# Side-chain swaps in a nanobody against a Priestia phage head closure protein

Target, a phage head closure protein from Priestia (possibly a single domain of it): MLYRDIAYLITTEIQKISGVQKLVSTGKQMVFVNKKDIGTQEFYLASQSGIKLELMLNMHTLDYNSQEYLEFNSKTYKIIRTYDKGEQIELKCQAYGGKF

Starting binder, a 125-residue nanobody (VHH): EVQLVESGGGLVQPGGSLRLSCAASGFTYSNYNAAWFRQAPGKEREGVSGIMVGDGSTYYADSVKGRFTISSDNAKNTVYLQMNSLRPEDTAVYYCARLPTDENGNFYSGATEYWGKGTLVTVSS

Predicted structure:
């Protein structure tokens, strides 16, 4: 598969600061991806679970290291589901409005 | 005005080497990410290599790992792609892309991606 776009996978960790757990970005990894269209059925099924599915990306499976967030086209997303297809992995993403 | 100029392409035999350069002018950023893409005739473009100049981390497409090396010279606003052990399948127009970042190395919201016009690499016996 040829990958024609760029995404940044975000490595995060939870740090305990003054007794409060806080999500912190510890690094980014550039990866090549392809954007996939979201099918109507998949969109409605996610919506029924309270999830607005806004982005689907494919990437080389071996470059994915279980990151939970990514940046694509100047926006941050939470990776809410993955589908391992062998050589490729599909990332299903919801827009993320939080900060690290 | 921002301009990107790729150079260093040419005709080379299989097993040979080439070094591509991507010189930028008109940028005022201290940090930026860079990537090389390529497009062979009749095919869609593909990502080849990238560098995050903030921390120097690099990324390579599986097809070029171990053969290609990306690097940068920030004083010259230039990114390089050293291509070794070239194969006929590497024949393509190679494009440089620059992705401006903020002062912390994060992707700069609203920034324009910049692309060069490309440099042709032909690997043929």
């Amino acid at each position: 598969m040829l990958y024609r776009d760029i995404a940044y996978l975000i490595t995060t960790e939870i740090q305990k600061i003054s007794g409060v757990q806080k999500l912190v970005s510890t690094g980014k990894q550039m990866v090549f991806v392809n954007k996939k269209d979201i099918g109507t059925q998949e969109f409605y099924l996610a919506s029924q679970s309270g999830i607005k599915l806004e982005l689907m990306l494919n990437m080389h499976t071996l470059d994915y290291n279980s990151q939970e967030y990514l940046e694509f086209n100047s926006k941050t997303y939470k990776i809410i589901r993955t589908y391992d297809k062998g050589e490729q992995i599909e990332l299903k993403c919801q827009a993320y409005g939080g900060k690290f | 005005e921002v301009q990107l100029v790729e150079s260093g392409g040419g005709l080379v035999q299989p097993g040979g080497s080439l070094r591509l350069s991507c010189a930028a002018s008109g940028f005022t950023y201290s940090n930026y990410n860079a990537a090389w893409f390529r497009q062979a005739p009749g095919k869609e473009r593909e990502g080849v290599s990238g560098i995050m100049v903030g921390d120097g981390s690099t990324y390579y497409a599986d097809s070029v790992k171990g053969r290609f090396t990306i690097s940068s010279d920030n004083a010259k606003n230039t990114v390089y792609l050293q291509m070794n052990s070239l194969r006929p399948e590497d024949t393509a127009v190679y494009y440089c892309a620059r992705l401006p970042t903020d002062e912390n190395g994060n992707f700069y919201s609203g920034a324009t991606e910049y692309w060069g016009k490309g440099t042709l690499v032909t690997v043929s016996s």

The site is made mostly of target strand residues, including R4 to I6, Y8, K28, M30 to F32, E71 and F72, along with the loop residues L2, Y3, N73 and S74 and the helical D63. None of these binders has been made or assayed, and all structures and binding outcomes are computed.

Each design is compared with the parent, the best binder up to that point. Numbering is sequential along each chain and follows no antibody scheme. Residues belong to the binder unless identified as the target's.

## 1. N33A, A34S, Y59H

In the mutant N33A/A34S/Y59H, predicted target binding is enhanced. In CDR2, H59 keeps the tyrosine's packing against target M30, V31, F32 and D63, but hydrogen-bonds to the target M30 backbone instead of D63. The smaller ring may suit this strand better, though its effect is not isolated. In CDR1, A33 still rests on target Y8 but gives up the asparagine's hydrogen bond to it and its packing on target M30. Position 34 only grazes target M30 either way. This design becomes the parent.

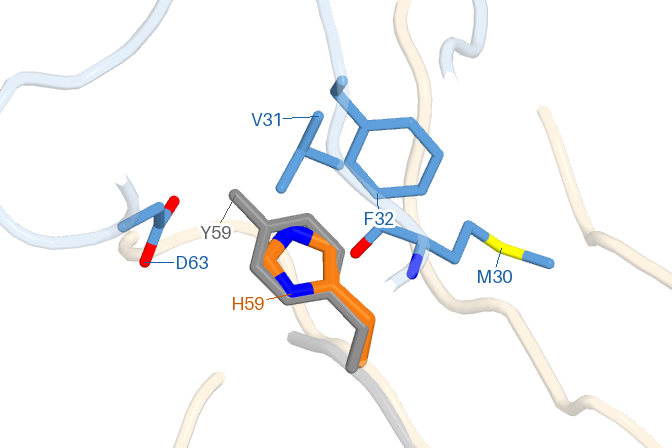
Y59H, with the old side chain in gray, the new one in orange, and target M30, V31, F32 and D63 in blue. In every panel, a dashed line is a polar contact in that particular model; the text goes by what most predictions agree on, which may be fewer bonds.

## 2. H59L, G105R, N106T

Introduced together, H59L, G105R and N106T are a large setback for predicted binding. Leucine still covers target M30 to F32, but its nonpolar side chain loses the hydrogen bond to the target backbone and the contact with target D63. Both CDR3 positions keep their hydrogen bonds to target K28, making position 59 the likeliest cause. The parent stands.

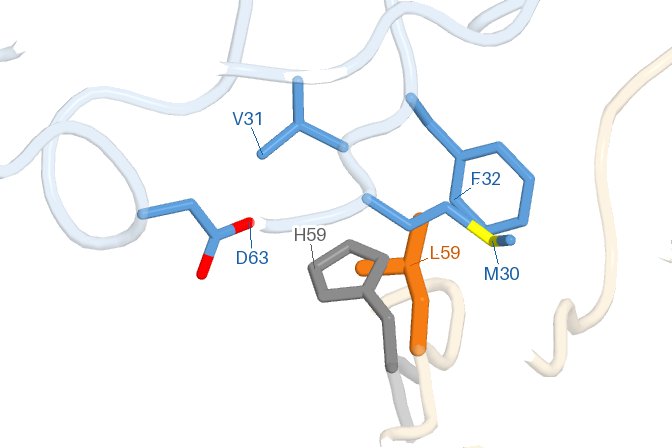
H59L beside target M30, V31, F32 and D63.

## 3. F107Y, A111R

If F107Y and A111R are applied, predicted binding goes down sharply. In the parent, F107 lies against target Y8 and E71, while A111 has no lasting partner. The variant cannot be placed reliably on the target, so contacts cannot separate the effect of the added hydroxyl from that of the long, charged arginine. The pair is dropped.

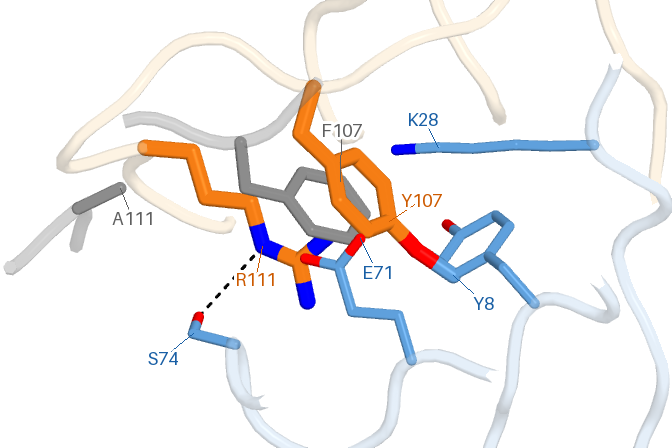
F107Y and A111R with target Y8, K28, E71 and S74.

## 4. E103D, E113M

Assuming the binder acquires E103D and E113M, the complex is expected to be less stable. One swap shortens an acidic CDR3 side chain and the other removes a charge. Neither position holds a target contact before or after, so the contacts leave the decline unexplained. The parent is unchanged.

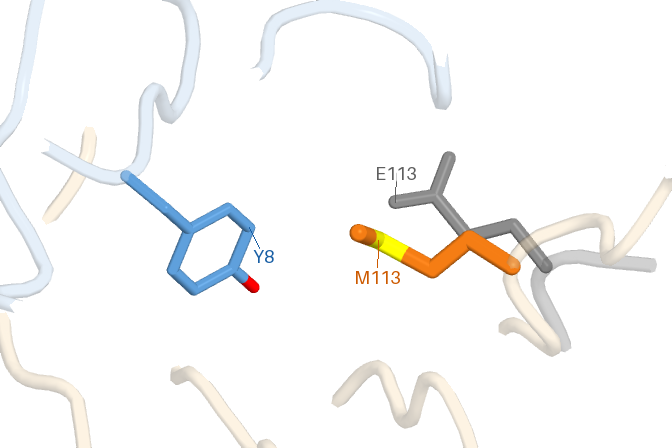
E113M shown with target Y8.

## 5. G50W, G105Y

In the mutant G50W/G105Y, modelled binding is greatly diminished. G50 brushes target M30 and F32, and G105 bonds to target K28 through its backbone. Aromatic rings in place of these glycines may crowd the interface or restrict the backbone, but no dependable pose is available to show it. Both glycines stay.

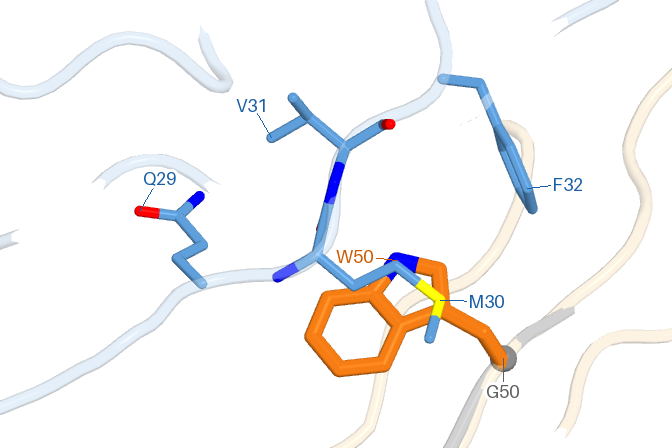
G50W laid onto the parent's pose, near target Q29, M30, V31 and F32.

## 6. H59Y, S109E

Introduced into the parent, H59Y and S109E are a major setback for computed binding. The first swap removes the histidine that bonds to the target M30 backbone, and the second adds a charge at a CDR3 position with no stable contact. The resulting pose is uncertain, either swap could be responsible, and neither is kept.

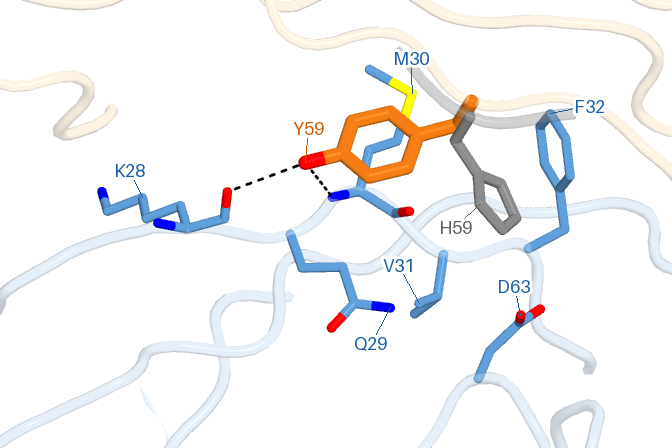
H59Y with target K28 to F32 and D63.

## 7. L99A, F107Y

If L99A and F107Y are applied, predicted binding goes up. A99 loses the leucine's faint touch on target S74, and Y107 stays on target Y8 while leaving target E71. These contacts do not explain the gain, although a smaller residue at 99 might let CDR3 settle differently. F107Y also appears in the much poorer design 3, so the accompanying swap seems to matter. This design becomes the parent.

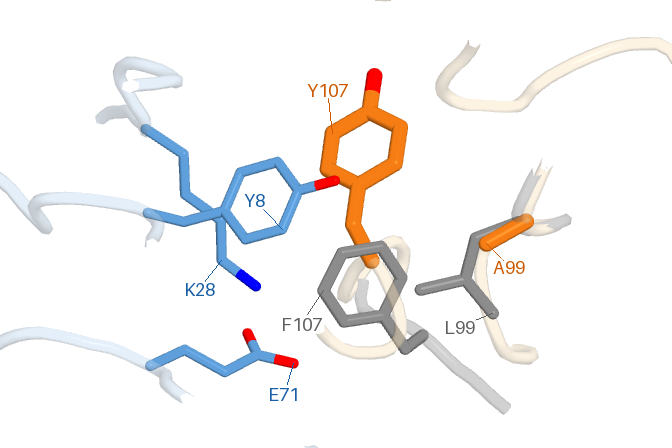
F107Y and L99A with target Y8, K28 and E71, the old binder laid onto the new pose.

## 8. Y107L, G110Y, A111M

With Y107L, G110Y and A111M, the complex is predicted to be far less stable. The binder shifts, with L107 against target Y8 and E71 and M111 just reaching target S74. Y110 loses the glycine's light contact with target I6 and Y8, suggesting that added bulk keeps this part of CDR3 from lying close. The parent is retained.

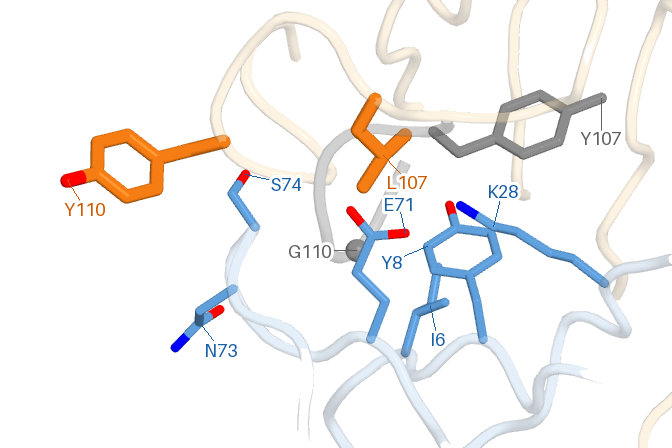
Y107L and G110Y with target I6, Y8, K28, E71, N73 and S74.

## 9. G105A, N106L

In the mutant G105A/N106L, predicted binding is strongly diminished. The parent's G105 skims target K28, and its N106 skims target K28 and E71. These contacts vanish as the binder changes position. A stiffer, more hydrophobic segment may be a poor neighbour for the two charged side chains. Both swaps are discarded.

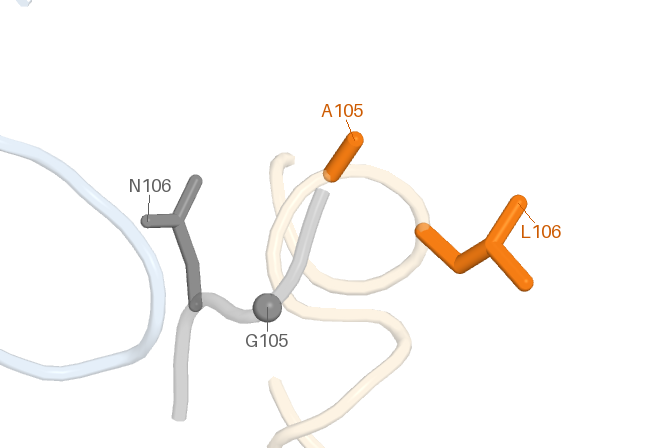
N106L and G105A, the old binder laid onto the new pose, with no target residue near enough to draw.

## 10. H59Y, A111R

Introduced as a pair, H59Y and A111R are a severe setback for modelled binding. Tyrosine replaces the histidine seated on target M30 to F32 and D63, and arginine replaces an alanine with no regular contact. No trustworthy pose emerges. Each swap has already appeared in a much poorer design, so both remain suspect, and the parent stands.

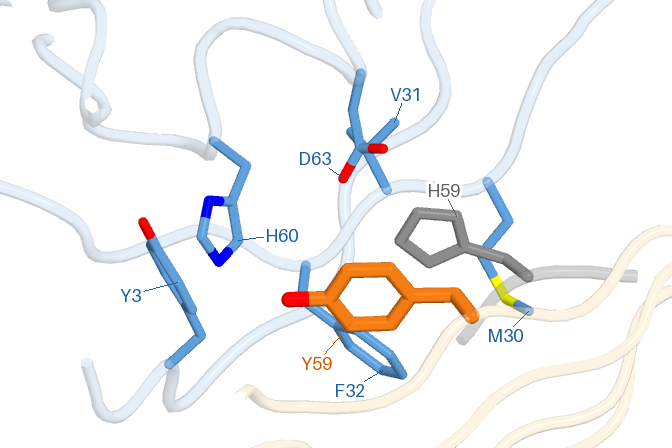
H59Y with target Y3, M30, V31, F32, H60 and D63.

## 11. H59Y, G110D

If H59Y and G110D are applied, computed binding falls steeply. Y59 sits further along the target strand, bonding to the backbone of K28 and packing on Q29 and M30, away from V31, F32 and D63. D110 loses the glycine's slight contact with target I6 and Y8. A new hydrogen bond from Y107 to target Y8 apparently does not compensate. The swaps are not carried forward.

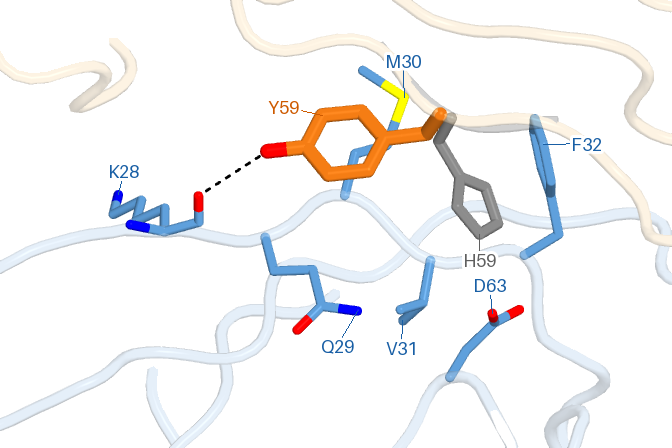
H59Y alongside target K28 to F32 and D63.

## 12. A33W, Y108S, A111E

Assuming the binder acquires A33W, Y108S and A111E, the complex is expected to be much less stable. In the parent, A33 sits against target Y8, Y108 leans on target S74, and A111 is unengaged. Tryptophan may overfill the first site and serine underfill the second, but the variant's placement is too uncertain to tell. The parent remains.

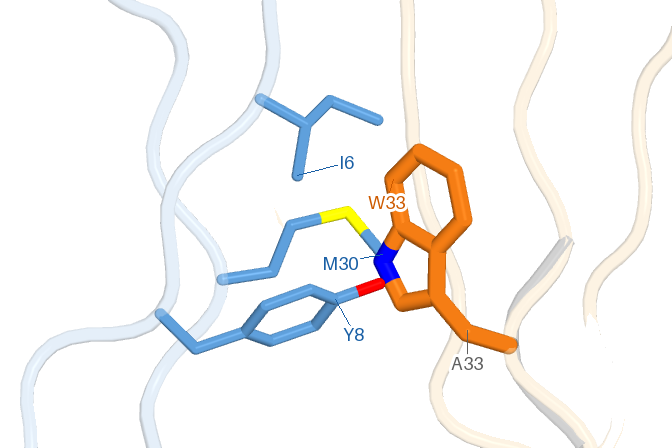
A33W laid onto the parent's pose, near target I6, Y8 and M30.

## 13. T112D, E113M

In the mutant T112D/E113M, predicted target binding is enhanced. Two previously unengaged CDR3 positions join the interface: D112 packs against and hydrogen-bonds to target N73, and M113 lies on target I6. Aspartate is a good acceptor for an amide, and methionine suits an aliphatic surface. M113 makes no such contact in design 4, so its value may depend on its neighbours. Elsewhere, F37 gains packing on target R4 and D5, and D102 on target S74. This design becomes the parent.

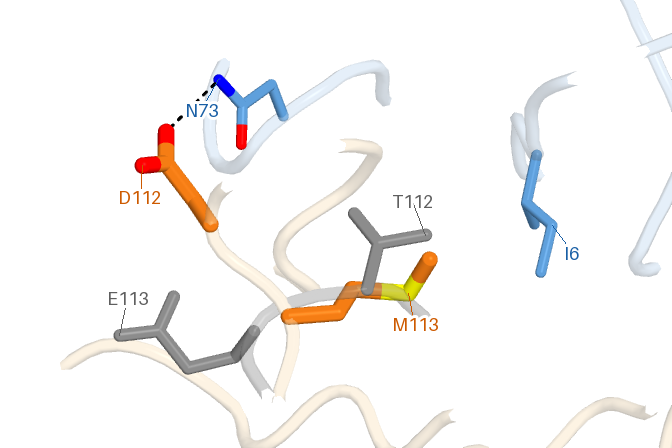
T112D and E113M with target I6 and N73, the old binder laid onto the new pose.

## 14. H59Y, Y107F

Introduced into this parent, the reversions H59Y and Y107F are a large setback for predicted binding. The parent's Y107 packs on target Y8 and K28 and bonds through its backbone to target E71 and S74. Phenylalanine could in principle keep those bonds, which casts suspicion on losing H59 and its bond to target M30. Without a reliable pose this remains tentative. Neither reversion is kept.

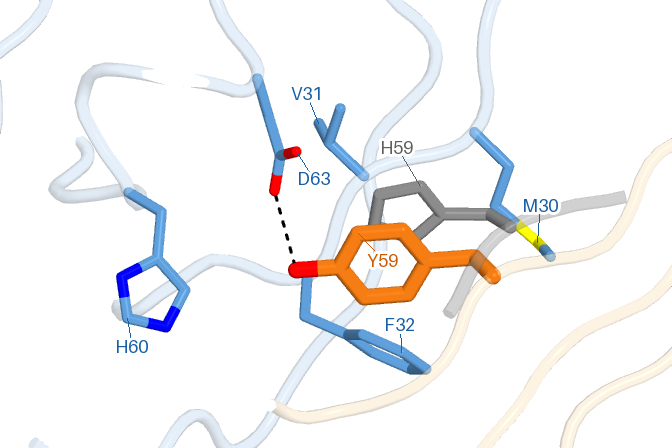
H59Y with target M30, V31, F32, H60 and D63.

## 15. I51M, S109D

If I51M and S109D are applied, modelled binding drops heavily. I51 is marginal to target M30, but S109 is now closely engaged, packing on target F72 and N73 and bonding to the backbones of target I6 and N73. Aspartate is larger and lacks serine's hydroxyl donor, a plausible mismatch, though the variant's pose is unresolved. The parent is kept.

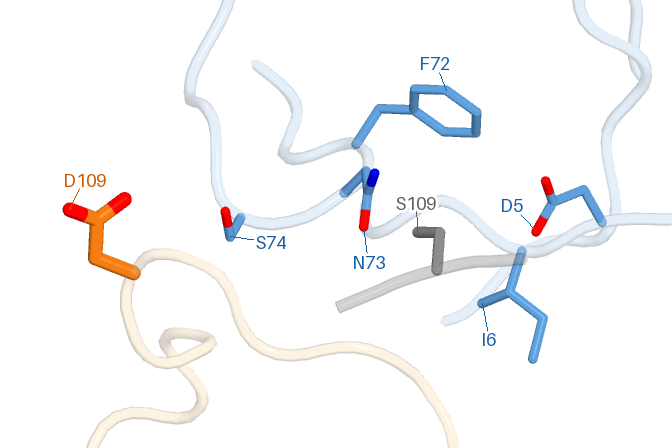
S109D laid onto the parent's pose, among target D5, I6, F72, N73 and S74.

## 16. S57D, Y108S

With S57D and Y108S, the complex is predicted to be far less stable. S57 lies at the fringe of target K28, while Y108 rests on target S74. As in design 12, a variant lacking this ring has no well-defined pose. That hints at a supporting role for Y108, although it is never changed alone. Both swaps are dropped.

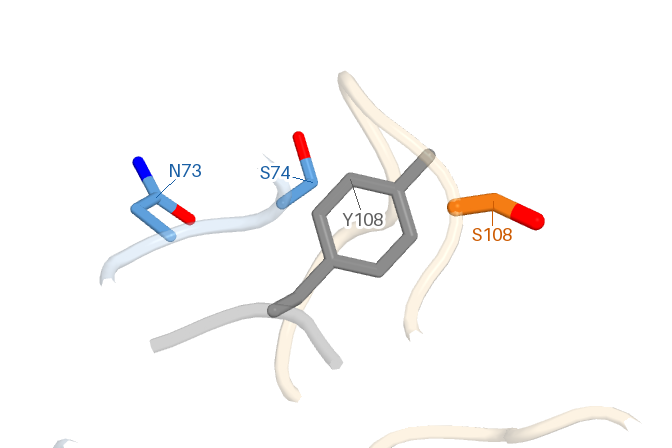
Y108S laid onto the parent's pose, beside target N73 and S74.

## 17. D102Y, S109Y

In the mutant D102Y/S109Y, computed binding is greatly diminished. Y102 loses target S74, and Y109 trades the serine's hydrogen bonds for packing on target E71 and F100, perhaps because the ring cannot fit the original niche. The binder moves, separating F37 from target R4 and M52 from target Y8. F37 finds target F32, H59 switches its hydrogen bond from target M30 to D63, and D62 comes near the like-charged target E87. The parent stands.

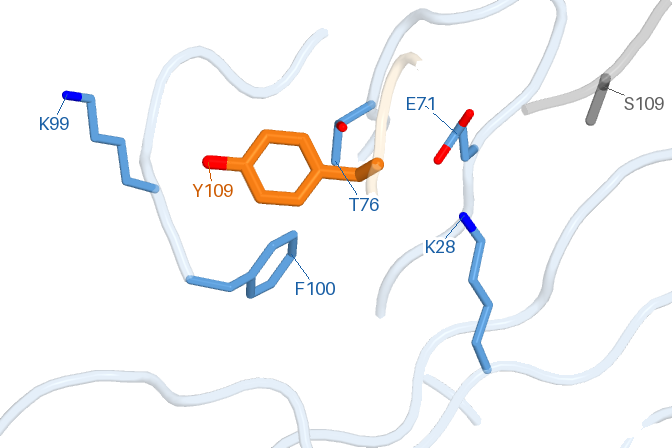
S109Y with target K28, E71, T76, K99 and F100, the old binder laid onto the new pose.

## 18. H59Y, N106K

Introduced together, H59Y and N106K are a major setback for predicted binding. In an altered pose, Y59 keeps none of the histidine's contacts, and K106 merely grazes target K28, whereas asparagine packs on target E71 and S74. Also lost are the K65 salt bridge to target D63 and the packing of A61 on target F32 and D102 on target S74. Either swap could drive the shift, and neither is adopted.

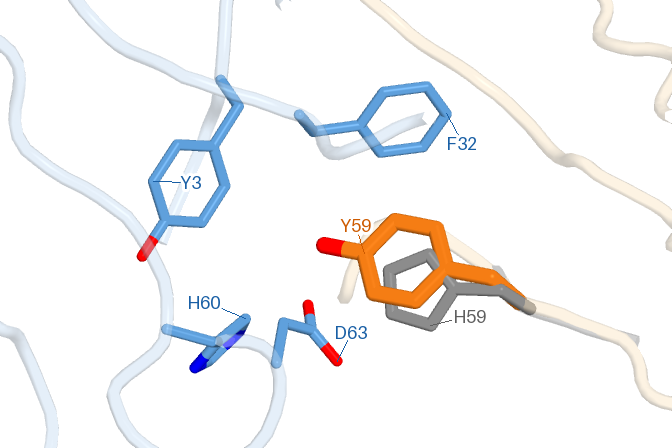
H59Y with target Y3, F32, H60 and D63, the old binder laid onto the new pose.

## The best design and what the target favors

Design 13 is the best overall, carrying N33A, A34S, Y59H, L99A, F107Y, T112D and E113M. Its predicted binding is far better than that of the starting nanobody, and its interface is modelled with confidence.

Final sequence: EVQLVESGGGLVQPGGSLRLSCAASGFTYSNYASAWFRQAPGKEREGVSGIMVGDGSTHYADSVKGRFTISSDNAKNTVYLQMNSLRPEDTAVYYCARAPTDENGNYYSGADMYWGKGTLVTVSS

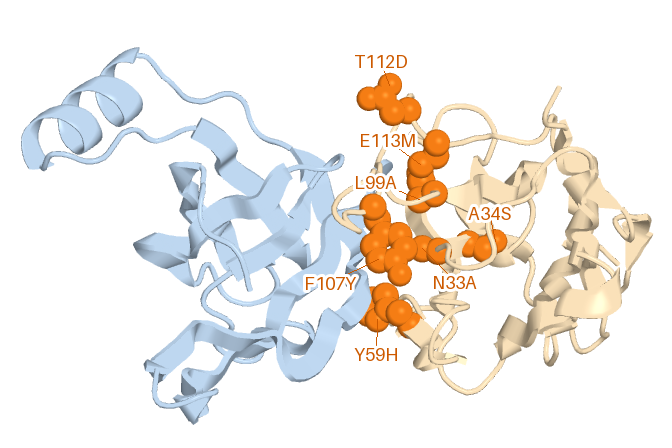
The final complex, with the target in pale blue, the binder in pale orange and the side chains that differ from the start as orange spheres.

The predictions favor a binder that uses its framework as well as its loops. F37 and K43 to G47 hold target L2 to I6, with E44 forming a salt bridge to target R4, and K65 pairs with target D63. In CDR2, M52 spans target Y8, K28 and M30. These positions are never varied, so the case for them rests on modelled contacts alone.

Among the varied positions, the predictions favor histidine at 59, where it both packs on target M30 to F32 and bonds to the backbone, and small residues at 33, 50 and 99. In the rest of CDR3 they favor glycines at 105 and 110, asparagine at 106, and tyrosines at 107 and 108 against target Y8 and S74. A small hydroxyl side chain at 109 and an acceptor at 112 suit target N73, and a hydrophobic residue at 113, alongside D112, suits target I6.

The predictions argue against tyrosine or leucine at 59, bulk or negative charge at 109 and 110, long side chains at 111, and removal of the ring at 108. Because every design combines swaps, these preferences are inferred and may not hold for each position alone.